Shaping a minibinder against a family 28 glycosyl transferase domain

The surface this binder covers combines a helical patch of hydrophobic side chains with polar, histidine-rich loops. It belongs to a glycosyl transferase family 28 C-terminal domain-containing protein from Lactobacillaceae. All structures and outcomes here come from computer prediction of the complex, and none has been checked by experiment.

Target sequence: MIFVTVGTHEQPFDRLLREVDKLIEKKVITEKVIMQTGFSKYTPKNAEWKSFLSYDQMDQMIVSSHIVISHGGPASFLNVMSQGKTPIVVPRLSEFHEHVNDHQLIFVQQLIDRGYDIKLVNPIDNLGDTIKQYDKHAESYKSHNSQFMDSFENVVHDLF

Starting minibinder, 63 residues: MTEEEVEKIIREIRENFKLVKHKLLLLEILEGIAFAEGKIDLVEVVDEAALEVYEDHKEEKKQ

Two binder helices form the interface. On the second helix, Lys21 makes a salt bridge with target Asp59, while Glu28 and Glu31 hydrogen bond to target His71 and His9, respectively. On the third, Asp47 hydrogen bonds to target His103, Leu51 and Tyr54 cover the hydrophobic patch around target Leu78, and Glu55 pairs with target Arg114. Each step mutates the parent, meaning the best binder so far, and is judged against it.

The first step, I29K, is predicted to bind better. Both side chains only graze target Thr8, so contacts do not explain the gain, although a polar residue may suit this edge better than isoleucine. The variant becomes the parent.

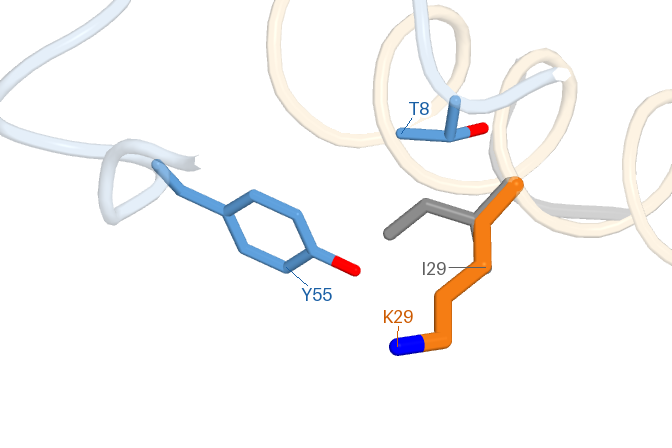
I29K near target Thr8 and Tyr55, with the old side chain gray, the new one orange and target residues blue. Each close-up shows one of several predicted models, with close polar atoms joined by dashes; the discussion ignores those that don't recur across predictions.

A50I+L51K is predicted to be severely damaging. In the parent, Ala50 sits against target Ala75, and Leu51 nestles among target Leu78, Phe107, Leu111 and Tyr116. The variant cannot be placed reliably. Burying a charge or crowding the alanine's space could each be responsible.

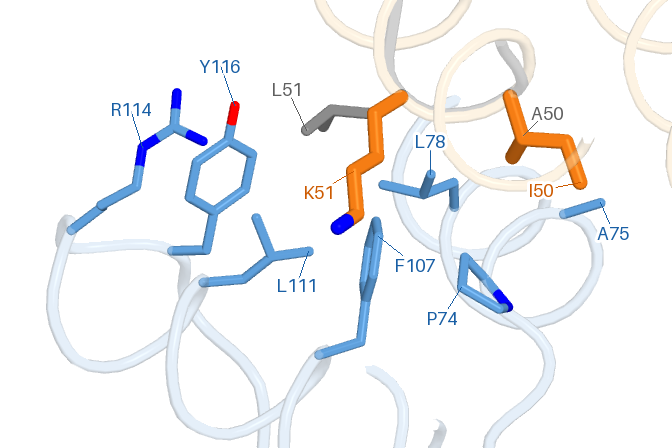
A50I+L51K laid onto the parent's pose, with target Ala75, Leu78, Phe107 and Leu111.

With L27F+D47F, predicted binding is greatly reduced. Position 27 stays at the fringe of target Ala75. Phe47 keeps the aspartate's target neighbors, Pro74, His103 and Phe107, but loses its hydrogen bond to His103. That loss may matter, even though binder Glu44 now bonds to the same histidine.

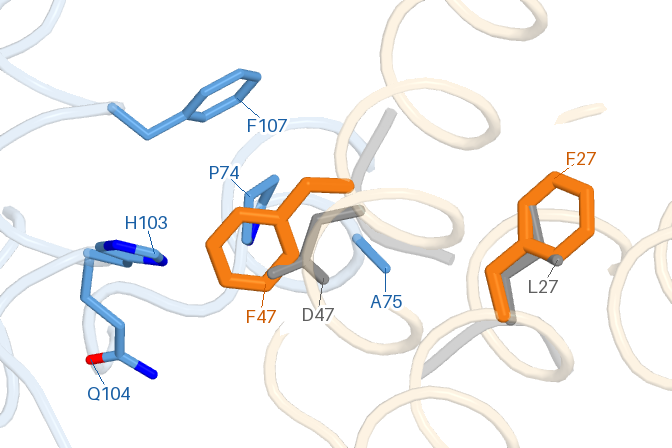
L27F+D47F with target Pro74, Ala75, His103 and Phe107.

E31A+F35D leaves predicted binding about the same. Ala31 gives up the hydrogen bond to target His9, while Asp35 replaces aromatic packing with hydrogen bonds to target Gln11, His99 and the Val100 backbone. The effects may cancel or both be small, and the parent stays.

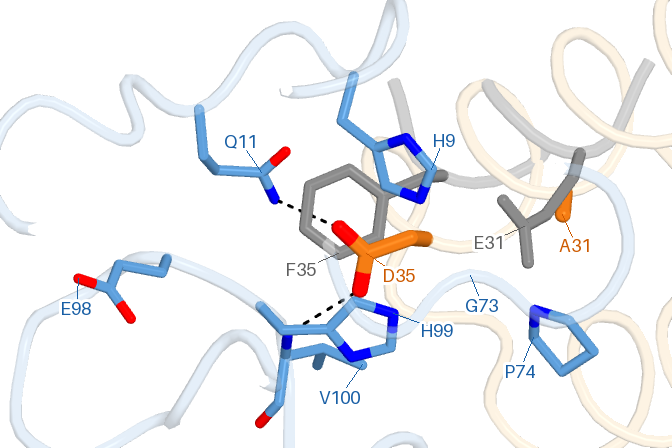
E31A+F35D with target His9, Gln11, His99 and Val100.

Predicted binding improves with L25F+I40Y, and both mutations are carried forward. Phe25 keeps the leucine's contacts with target Tyr55 and Met58 and adds Ser54, while Tyr40 rests on target Val100 as isoleucine did. The rings may cover more surface, but neither can be credited alone.

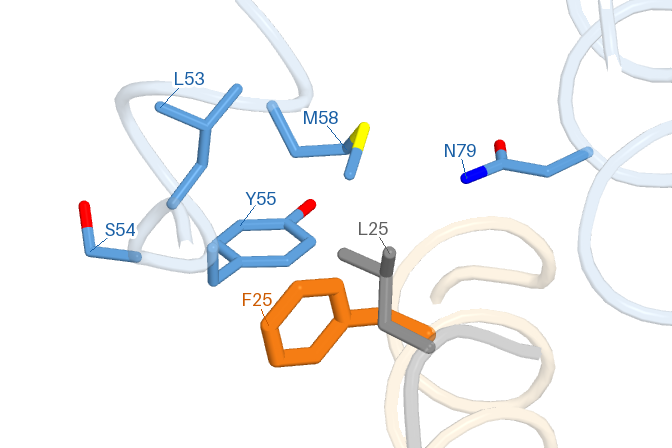
L25F with target Ser54, Tyr55 and Met58.

F25K+E48A is predicted to be tolerated, without a gain that would change the parent. Lys25 retains target Tyr55 but lets go of Ser54 and Met58, and position 48 only skims target Phe107 either way. An aromatic ring at 25 therefore seems dispensable.

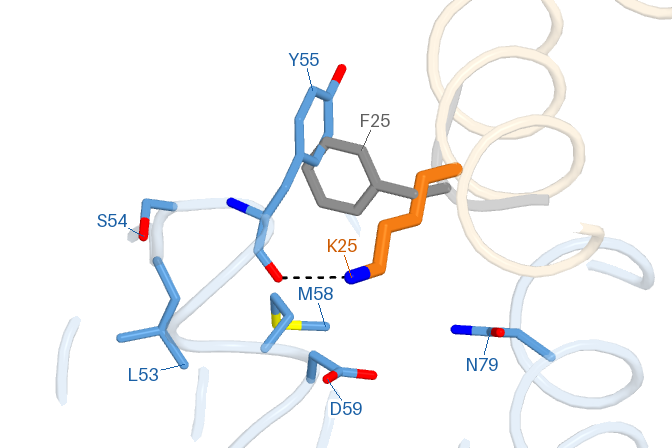
F25K with target Ser54, Tyr55 and Met58.

The E31T+D47I variant is predicted to bind far worse. The hydrogen bonds to target His9 and His103 disappear and the binder sits differently, with Thr31 against target Phe107 and Ile47 against Phe107 and Gln110. The two carboxylates may together help set its orientation.

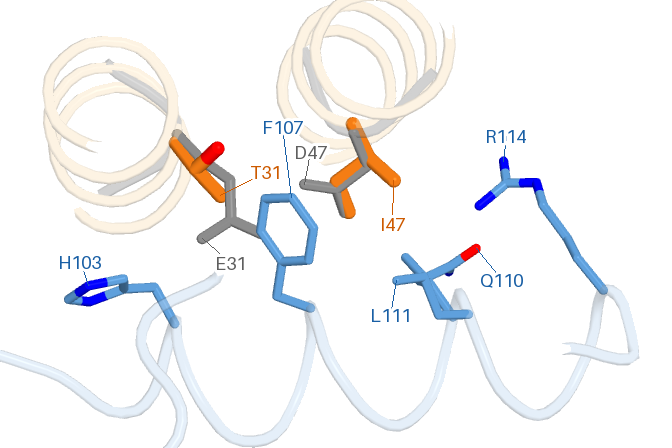
E31T+D47I with the parent laid onto the new pose, near target His103, Phe107 and Gln110.

L51F+Y54R sharply reduces predicted binding. The parent's Leu51 and Tyr54 share target Leu78, and the tyrosine also covers target Met81, Ser82 and Tyr116. No dependable pose emerges for the variant. Phenylalanine may be too bulky, or arginine too polar for this patch.

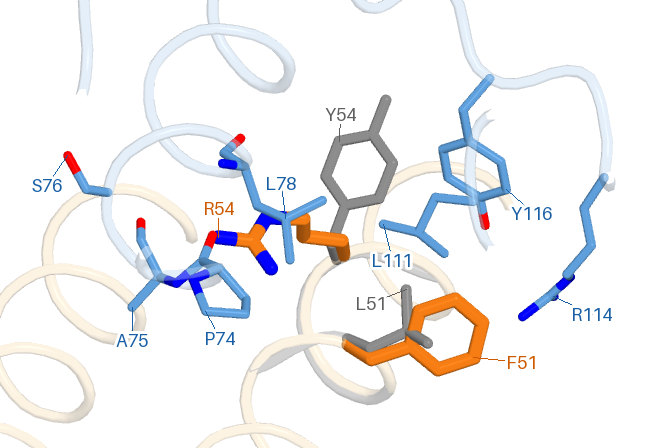
L51F+Y54R laid onto the parent's pose, with target Leu78, Leu111 and Tyr116.

K21L+E55D is predicted to bind worse. Leu21 still lies against target Tyr55 and Asp59 and adds Asn79, but has no charge to offer. The shorter Asp55 keeps a hydrogen bond to target Tyr116 while losing Arg114. Removing both salt bridges plausibly explains the decline.

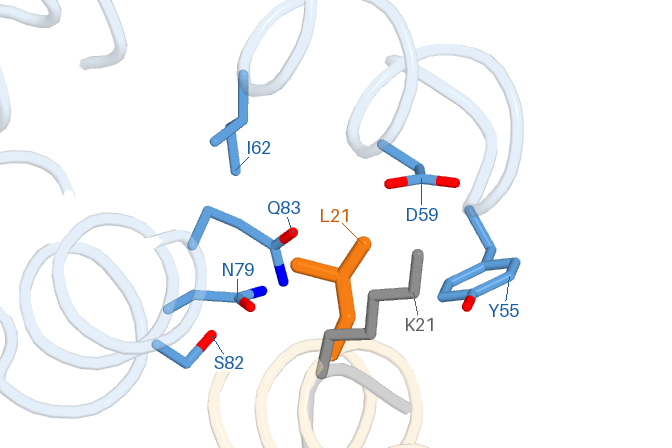
K21L with target Tyr55, Asp59 and Asn79.

For E44A+E55R, the predicted damage is large. Ala44 largely withdraws from target His103, Arg55 finds no lasting partner, and the binder shifts. Placing a positive charge where glutamate paired with target Arg114 probably causes repulsion, though the alanine may contribute.

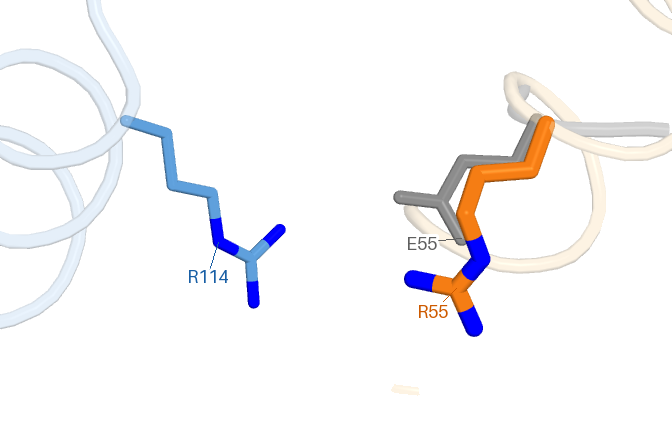
E55R near target Arg114, with the parent laid onto the new pose.

K21R+E28K is predicted to bind much worse. Arg21 remains positive yet loses the salt bridge to target Asp59. Lys28 loses the glutamate's hydrogen bond to target His71 and its contact with Ser76, and binder Glu31 no longer bonds to target His9. Conserving a charge does not guarantee conserving its interaction.

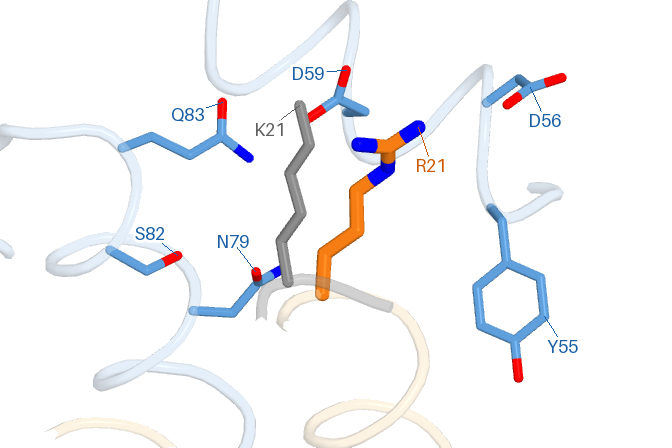
K21R with target Tyr55, Asp59 and Asn79.

Predicted binding falls steeply with E31F+E44L. The parent's glutamates meet target His9 and His103, and the variant has no trustworthy placement to compare. Hydrophobic replacements may suit these polar surroundings poorly, but their separate effects are unknown.

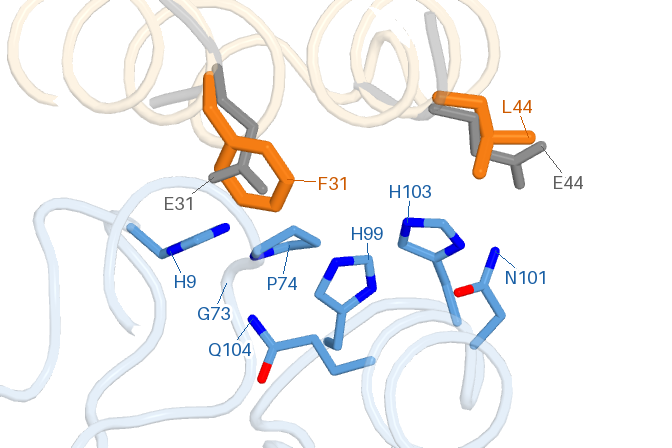
E31F+E44L laid onto the parent's pose, with target His9, His99 and His103.

E28W+E44D is predicted to be highly damaging. The parent's Glu28 reaches target His71 and Ser76, and Glu44 touches target His103, whereas the variant's position is uncertain. Tryptophan may not fit the glutamate's space, although shortening residue 44 could also hurt.

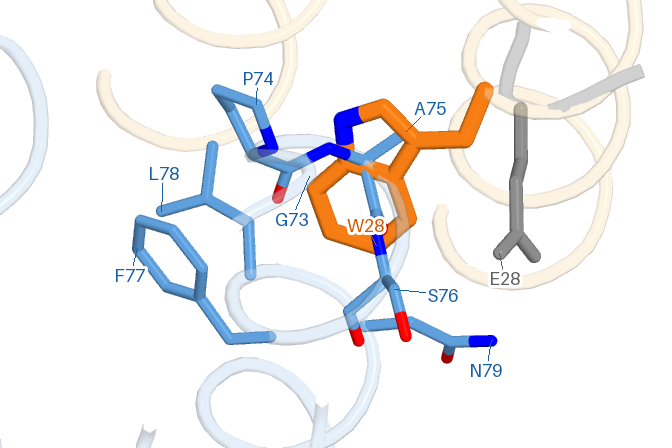
E28W laid onto the parent's pose, with target Ala75, Ser76 and Asn79.

F35D+K58L is predicted to be advantageous and becomes the parent. Asp35 stays against target His9, trading the ring's contacts with Gln11 and His99 for a hydrogen bond to the Glu10 backbone. Leu58, like lysine, only brushes target Tyr116. Binder His57 gains contact with target Ser82, while binder Glu31 loses its bond to His9. Either mutation could supply the benefit.

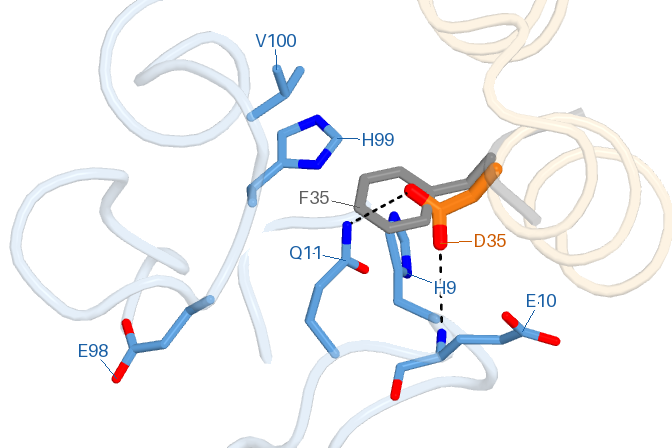
F35D with target His9, Glu10, Gln11 and His99.

After K29D, predicted binding is essentially unchanged, so Lys29 stays. The lysine now leans on target Thr8, whereas aspartate hydrogen bonds to target Tyr55. Since opposite charges fare alike, the earlier gain here probably did not depend on positive charge.

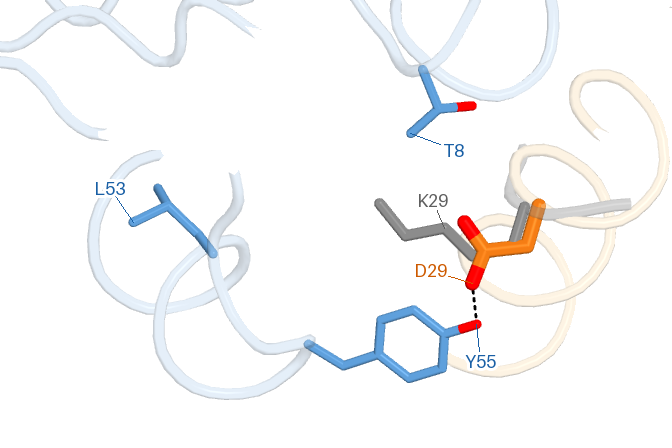
K29D with target Thr8, Leu53 and Tyr55.

E31R+Y54W greatly reduces predicted binding. Arg31 gains a hydrogen bond to target His9 and Trp54 keeps the tyrosine's partners, so their own contacts do not explain it. Elsewhere, binder Val20, Glu28 and Leu51 lose target Ser82, Ser76 and Leu78, respectively, suggesting that added bulk disturbs the fit.

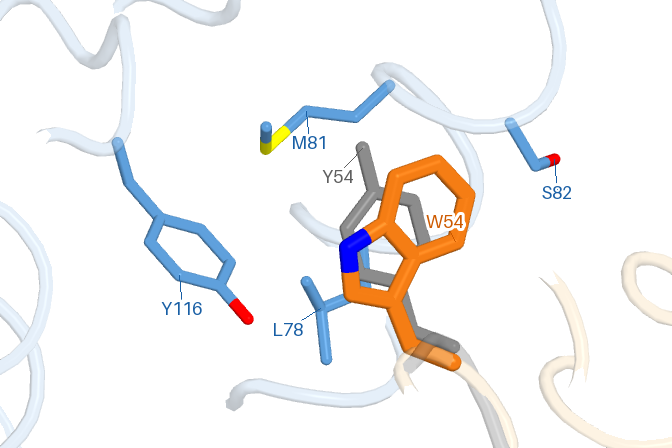
Y54W with target Leu78, Met81, Ser82 and Tyr116.

L27Y is predicted to be neutral and is not kept. Neither side chain makes much contact with target Ala75, so there appears to be room for a ring. Binder Glu28 exchanges target His71 and Ser76 for Gly7 and Thr8, hinting that it can use alternative partners.

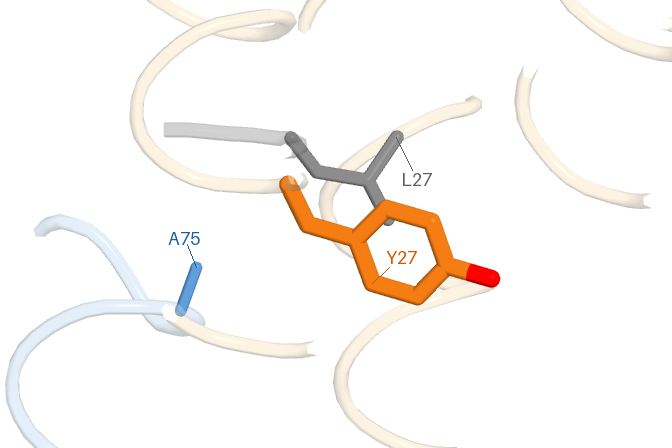
L27Y beside target Ala75.

K21L+L27V is predicted to bind far worse. Leu21 adds contacts with target Asn79 and Gln83, and Val27 settles against target Ala75. However, the salt bridge to target Asp59 is gone, and binder Lys29 and Tyr40 lose target Thr8 and Val100. The new packing apparently cannot repay those losses.

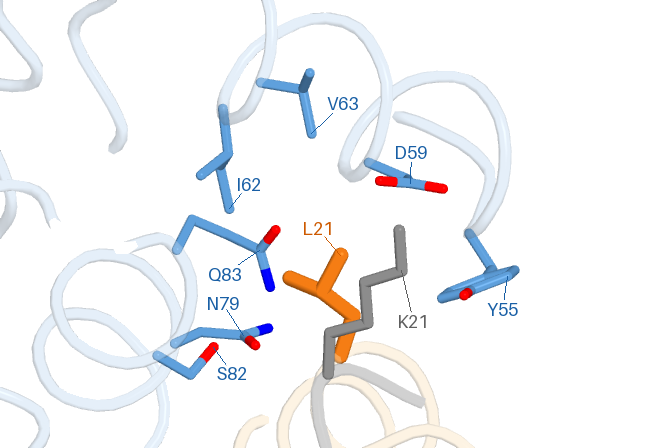
K21L with target Tyr55, Asp59, Asn79 and Gln83.

With D35S, predicted binding holds about level and the parent remains. Serine keeps contact with target His9 but drops the hydrogen bond to the Glu10 backbone, which suggests that neither this bond nor the negative charge is essential.

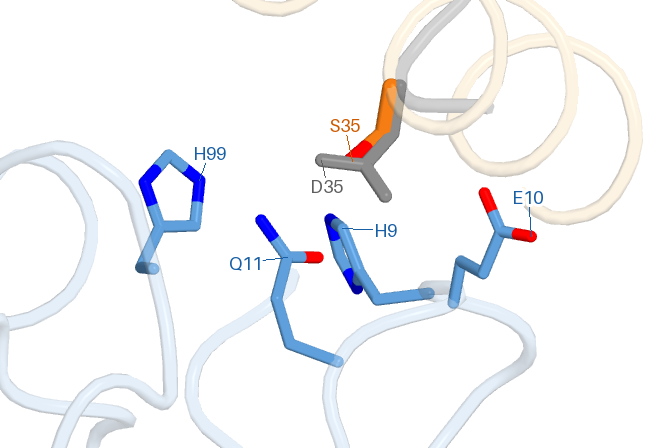
D35S with target His9, Glu10 and Gln11.

The best design overall carries L25F+I29K+F35D+I40Y+K58L. It is predicted to bind far better than the start, with a confidently modelled interface.

Final sequence: MTEEEVEKIIREIRENFKLVKHKLFLLEKLEGIADAEGKYDLVEVVDEAALEVYEDHLEEKKQ

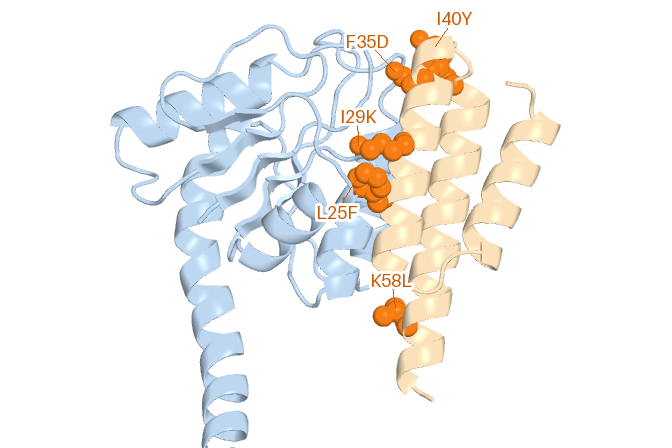
The final complex, with the target pale blue, the binder pale orange and side chains that differ from the start as orange spheres.

The predictions favor a closely fitted hydrophobic center, with binder Ala50, Leu51 and Tyr54 over target Ala75, Leu78, Phe107 and their neighbors. Around it they favor Lys21 facing target Asp59, Glu28 near target His71, Glu44 and Asp47 at target His103, and Glu55 near target Arg114 and Tyr116. These positions were only mutated in pairs, so each individual preference is an inference.

The edges are more permissive in the models. Binder position 29 accepts either charge, 35 accepts a small polar residue, 25 takes phenylalanine or lysine, and 27 has room for tyrosine. Tyr40 and Leu58 belong to favorable pairs, though neither was tested alone. The changes to avoid, by these predictions, are adding charge or bulk to the hydrophobic center, reversing the charge at 28 or 55, giving up the Lys21 salt bridge, and replacing the histidine-facing carboxylates with large hydrophobic side chains.